Mutations in a nanobody directed at the N-terminal domain of RimO

The surface covered by the nanobody lies in the C-terminal half of the target, where loops, helix ends and the chain terminus meet beside a strand. The target is the MTTase N-terminal domain of the ribosomal protein uS12 methylthiotransferase RimO from Alkaliphilus oremlandii. All structures and outcomes here are computed, with effects on binding predicted from scores of modelled interfaces and never measured.

Target sequence: MNVGFISLGCSKNLVVTEEIIGLFKSNHFNIVNKKEDAEIIVINTCGFIESAKQEAINTILEMAKLKNNKCKYLIVAGCLVQRYKKELEKAIPEVDLFISISEYKQIWKEIENLLD

Starting nanobody: QVQLVESGGGSVQAGGSLRLSCAASGYTDNIHYDGWFRQAPGKEREGVAALRRSRGSTYYADSVKGRFTVSLDNAKNTVYLQMNSLKPEDTALYYCAARTNARRDYLSEDYYHYWGQGTQVTVSA

Predicted complex (target, then binder):
Amino acid sequence: MNVGFISLGCSKNLVVTEEIIGLFKSNHFNIVNKKEDAEIIVINTCGFIESAKQEAINTILEMAKLKNNKCKYLIVAGCLVQRYKKELEKAIPEVDLFISISEYKQIWKEIENLLD
Amino acid sequence: QVQLVESGGGSVQAGGSLRLSCAASGYTDNIHYDGWFRQAPGKEREGVAALRRSRGSTYYADSVKGRFTVSLDNAKNTVYLQMNSLKPEDTALYYCAARTNARRDYLSEDYYHYWGQGTQVTVSA
């Protein structure tokens, strides 16, 4: 399956995103650059300042449009989720899995459970 | 992008059987679940059965377990609801639905995005 990644905000998020990429590669997923070609899209968010929160929400909504095409799984992680998980779950049903920072040590287990 | 059309509704006496069909058209490759819902007069719409397309796993409301069976014909892109041992309480407008959301709440209508127009099932005593 093709997996696309979006890392928003700071360099700490990029390091976490690279770790998640490594988990997908070691499980034989194909990493793609074009989000329109991805069957799985992972967005790692930052949301402590208003501009980062707005960028994250806009990115999630844009990727949610791809759920009408090739995207089968939309996964959102990071500090925006840590702060707003319940509100985001209610507001954006197109997202299949929200992963807060506190859940990172079991992140692959959560992803495996989603993918079945 | 997905259109759903139900058929097979009608009138039947208690103890009888009906099979509902839900023909899907459009782009269906990203559908995770197909579901059947029903709404009896004066009641809220409720989930009846769901099927996960990836594995064919099925889920049922307690009120219909052992009597109803949901299935998928991939070649026809059609979902069926086989209803056996029908009771007057099964009288309702039946809807098929589909969702691209992969969350586990299988019978929650909040996760279903595509809906048919409904087909009436009437079960007389």

Residues are numbered sequentially along each chain, not by an antibody scheme. Mutations are always in the nanobody. Each round is made from, and compared with, the best design so far, called the template.

Round 1. R55S+Y111Q changes Arg55 in CDR2, which forms a salt bridge and a backbone hydrogen bond with the target's terminal Asp116, and Tyr111 in CDR3, which rests against target Pro93. Predicted binding is about the same, and the template stays. Ser55 only grazes Asp116, and Gln111 has no persistent contact, so neither original contact seems essential.

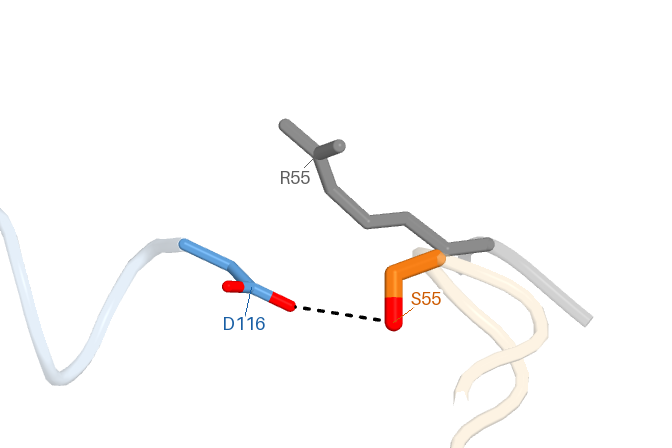
R55S beside target Asp116, with the old side chain in gray, the new one in orange and the target in blue. Each close-up shows one of several predicted models, with close polar atoms joined by dashes; some don't hold up in repeat predictions, and the text doesn't count them.

Round 2. H32N+Y111L replaces Tyr111 again, along with His32 of CDR1, which hydrogen-bonds to the backbone of target Lys72 and lies against that residue and Tyr73. The variant ranks far lower and is dropped. It cannot be placed reliably on the target. Since Tyr111 was replaceable in round 1, the likelier cause is the loss of the histidine ring, whose flat face asparagine cannot reproduce.

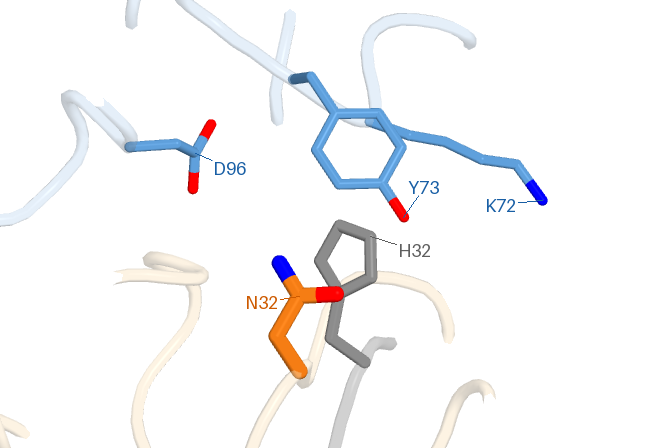
H32N near target Lys72, Tyr73 and Asp96.

Round 3. In R52M+Y114V, the outgoing Arg52 of CDR2 pairs with target Asp116 and hydrogen-bonds to the backbone of target Leu114, while Tyr114 of CDR3 brushes target Asn68. The pair is predicted to be very harmful, leaving the template unchanged. No dependable binding mode emerges. Methionine lacks the charge and donor groups suited to the acidic terminus, although the valine may also contribute.

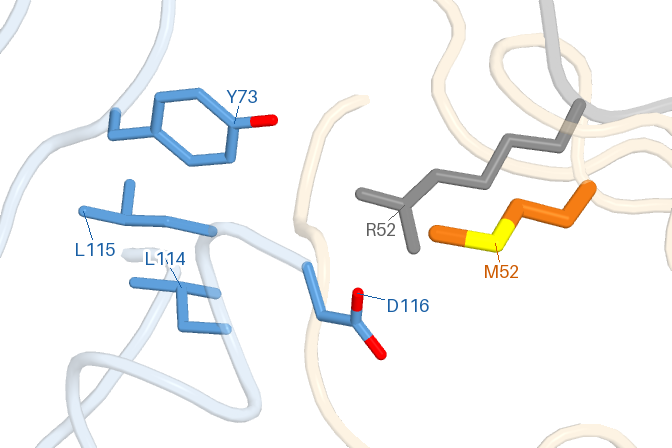
R52M near target Tyr73, Leu114, Leu115 and Asp116.

Round 4. S54E+R55S alters two CDR2 neighbours: Ser54, in marginal contact with target Asp116, and Arg55, salt-bridged to it. Predicted binding is stronger, and this becomes the template. Glu54 hydrogen-bonds to target Tyr73, Ser55 to Asp116, and Tyr27 of CDR1 gains a bond to the backbone of target Asn69. A carboxylate is a good acceptor for a tyrosine hydroxyl, which may explain the gain, but Glu54 is not tested alone.

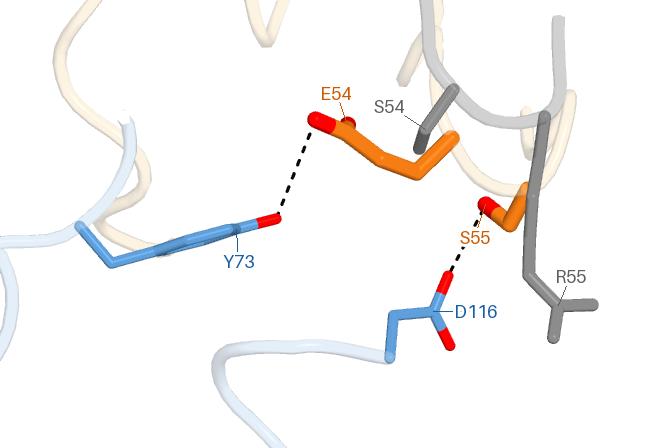
S54E and R55S with target Tyr73 and Asp116.

Round 5. R52W+N101K removes Arg52, now bonded to target Tyr73 and the Leu114 backbone, and Asn101 of CDR3, bonded to the backbone of target Pro93. The result is far inferior by the score and is not kept. Its position on the target is uncertain. A bulky indole and a long lysine probably both fit these polar sites poorly, and their effects cannot be separated.

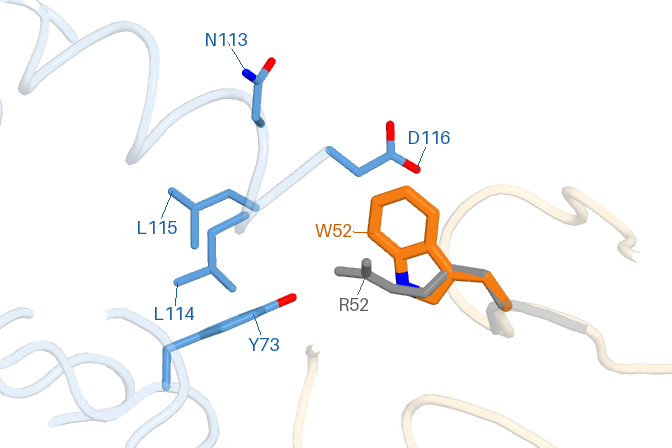
R52W, laid onto the earlier design's pose, near target Tyr73, Leu114 and Asp116.

Round 6. S55A+R103L takes away the Ser55 hydroxyl that bonds to target Asp116, together with Arg103 of CDR3. This arginine hydrogen-bonds to the backbone of target Glu89, Ile92 and Val95 and lies against Glu89 and Asp96. Predicted binding is much weaker, so the template stands. The model finds no convincing arrangement, plausibly because a leucine side chain cannot donate to any of those carbonyls.

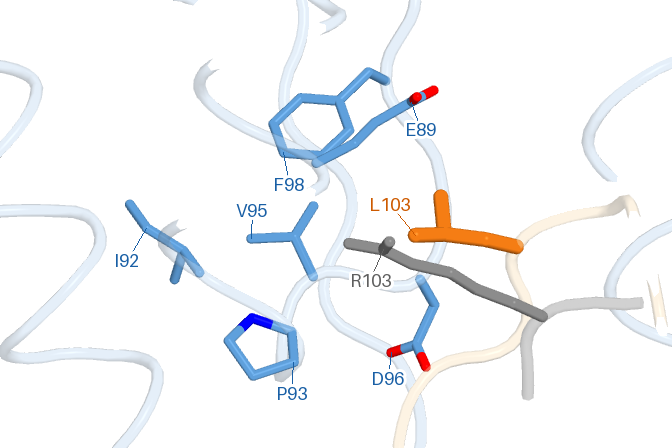
R103L near target Glu89, Ile92, Val95 and Asp96.

Round 7. S55H+R103K revisits the same positions, which contact target Asp116 and the loop following Glu89, and keeps a positive charge at 103. This variant ranks far lower and is discarded. His55 still bonds to Asp116, and Lys103 forms a salt bridge with Glu89, but the arginine's backbone bonds are gone. New contacts from nanobody Asn101 to the target Val95 backbone and from nanobody Arg104 to target Asn113 do not compensate. Charge alone therefore seems insufficient: the broad guanidinium group can reach several carbonyls at once.

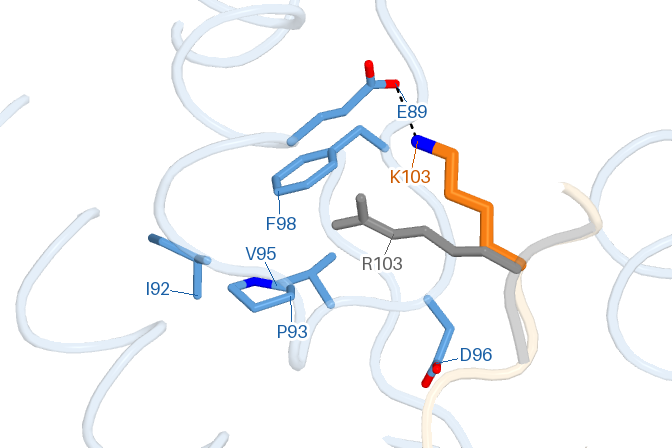
R103K near target Glu89, Ile92, Val95 and Asp96.

Round 8. Y27L+N30F changes two CDR1 residues that hydrogen-bond to the target backbone, Tyr27 at Asn69 and Asn30 at Lys67 and Asn69. The combination is predicted to be highly harmful and is set aside. No trustworthy pose results. Both replacements are nonpolar and would probably leave these backbone groups without partners.

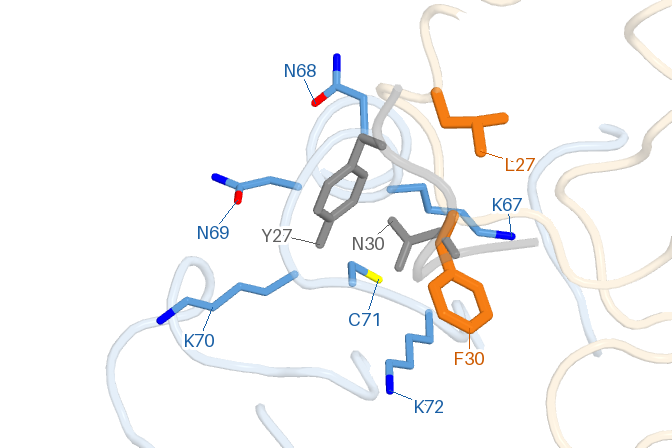
Y27L and N30F beside the target stretch from Lys67 to Lys72.

Round 9. S55Y+N101D replaces the residues bonded to target Asp116 and to the Pro93 backbone, respectively. Predicted binding is far weaker, and the template is retained. The complex is poorly defined. Aspartate resembles asparagine in shape but cannot donate to a carbonyl, and it may be repelled by target Glu94 and Asp96. The large tyrosine could also be responsible.

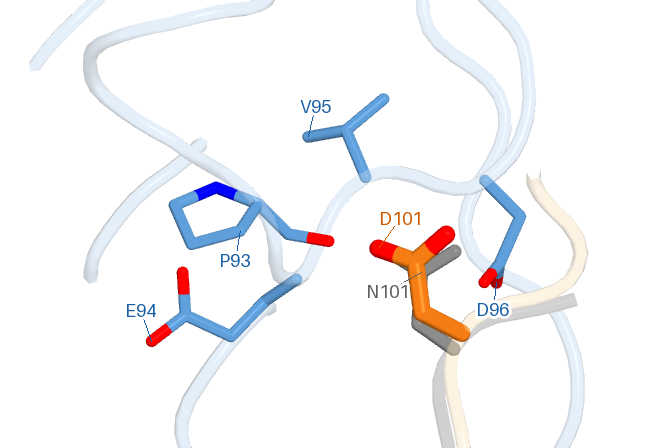
N101D, laid onto the earlier design's pose, near target Pro93, Glu94 and Asp96.

Round 10. E54R+A102P affects Glu54, the partner of target Tyr73, and Ala102 of CDR3, which sits against target Tyr73 and Asp96 and bonds to the latter through its own backbone. By the score the variant is greatly inferior, and it is not carried forward. Its placement is unreliable. Proline has no backbone NH to offer Asp96, and the charge reversal at 54 may add to the loss.

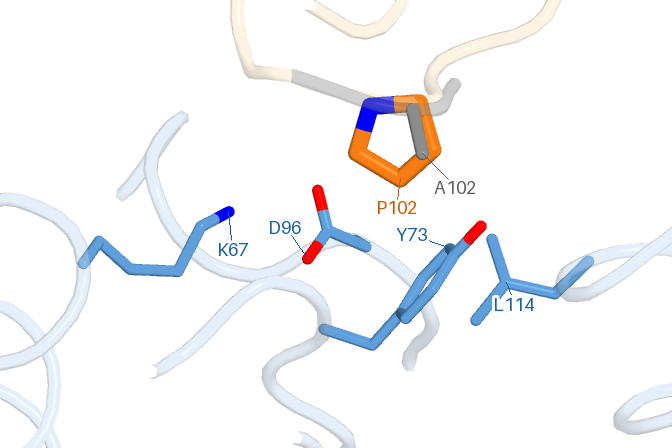
A102P, laid onto the earlier design's pose, near target Lys67, Tyr73 and Asp96.

Round 11. D34M+L107F involves one CDR1 and one CDR3 residue, neither in regular contact with the target. The pair is predicted to be helpful and enters the template. The new side chains also stay off the target, while Arg103 gains contact with target Pro93 and Tyr27 loses its bond to target Asn69. These shifts do not clearly explain the gain, which may come from support for the loops.

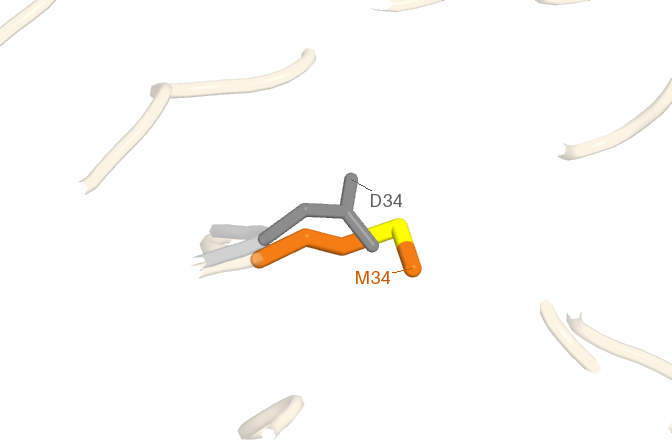
D34M, with no target residue close enough to be drawn.

Round 12. D29K+S55Q changes Asp29 of CDR1, which skims target Lys72, and Ser55, bonded to target Asp116. It ranks lower, and the template is unchanged. Lys29 remains peripheral, while Gln55 bonds to the target Leu115 backbone and lies against Asp116. Nanobody Arg52 gains a salt bridge to Asp116 but packs less against it, and Glu54 trades target Tyr73 for a salt bridge with Lys72. That rearrangement, or a lysine placed near Lys72, may account for the decline.

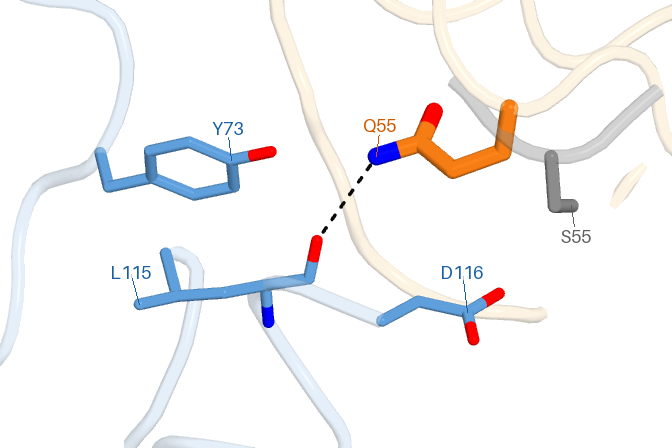
S55Q near target Tyr73, Leu115 and Asp116.

Round 13. D105E+H113N replaces two CDR3 residues that have no lasting target contact. Predicted binding is stronger, and the variant becomes the template. Neither new residue engages the target, so the contacts offer no explanation.

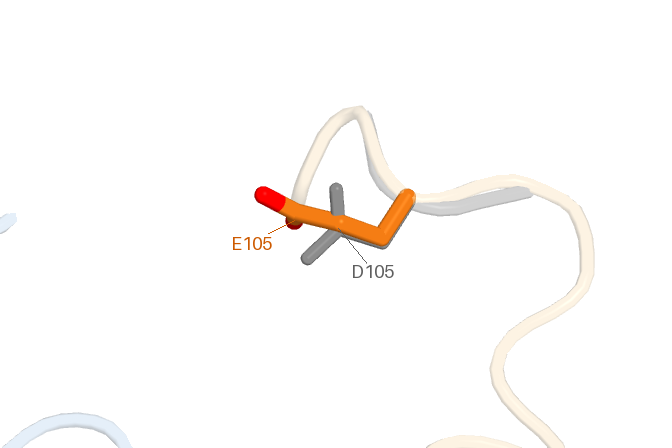
D105E, with no target residue near enough to be shown.

Round 14. D29N+N101V alters Asp29, at the fringe of target Lys72, and Asn101, bonded to the target Pro93 backbone. The variant is inferior by the score and is not adopted. Asn29 stays marginal, and Val101 only brushes target Lys67, Pro93, Glu94 and Asp96. The lost hydrogen bond is the likely cost, as none of the three replacements tried at 101 retains a side-chain amide.

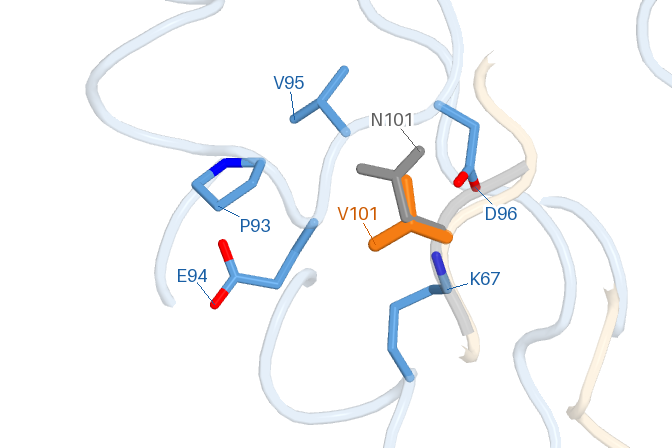
N101V near target Lys67, Pro93, Glu94 and Asp96.

Round 15. E109P+Y111L changes Glu109 of CDR3, which has no steady target contact, and Tyr111, which rests on target Pro93. The pair is predicted to be harmless but brings no gain, so the template stays. Pro109 remains off the target, Leu111 scarcely reaches Pro93, and Arg103 no longer lies against it. Tolerance of Leu111 here points further to H32N as the cause of the drop in round 2.

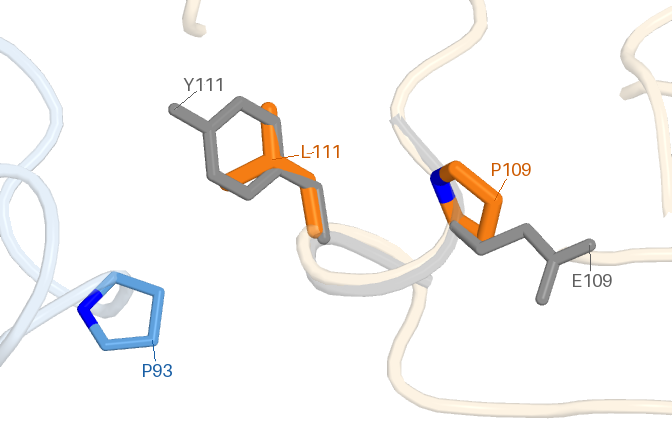
E109P and Y111L, with target Pro93.

The best design is that of round 13, carrying D34M+S54E+R55S+D105E+L107F+H113N. It ranks far higher than the starting nanobody, and its interface is predicted with moderate confidence.

Final nanobody: QVQLVESGGGSVQAGGSLRLSCAASGYTDNIHYMGWFRQAPGKEREGVAALRRESGSTYYADSVKGRFTVSLDNAKNTVYLQMNSLKPEDTALYYCAARTNARREYFSEDYYNYWGQGTQVTVSA

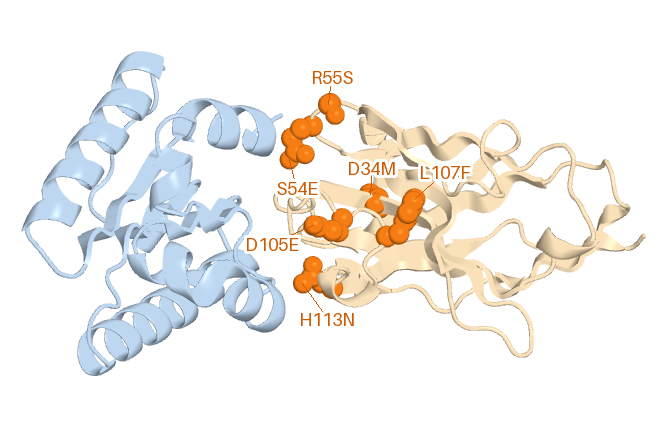
The final complex, with the target in pale blue, the nanobody in pale orange and the side chains that differ from the start as orange spheres.

Although every mutation was tested in a pair, the predictions broadly favor a binder that supplies hydrogen bonds to this target's exposed backbone. In CDR3, they favor Arg103 for the carbonyls of target Glu89, Ile92 and Val95, a neutral amide at 101 for target Pro93, and a small residue with a free backbone NH at 102 for target Asp96. In CDR1, they favor Asn30 beside target Lys67 and the His32 ring against target Lys72 and Tyr73. In CDR2, they favor Arg52 at the acidic terminus, with Glu54 facing target Tyr73 and Ser55 facing Asp116. Position 111 tolerates change, and positions away from the target can bring gains. The changes to avoid are nonpolar replacements for the backbone-binding residues, lysine for Arg103, a charge at 101 and proline at 102.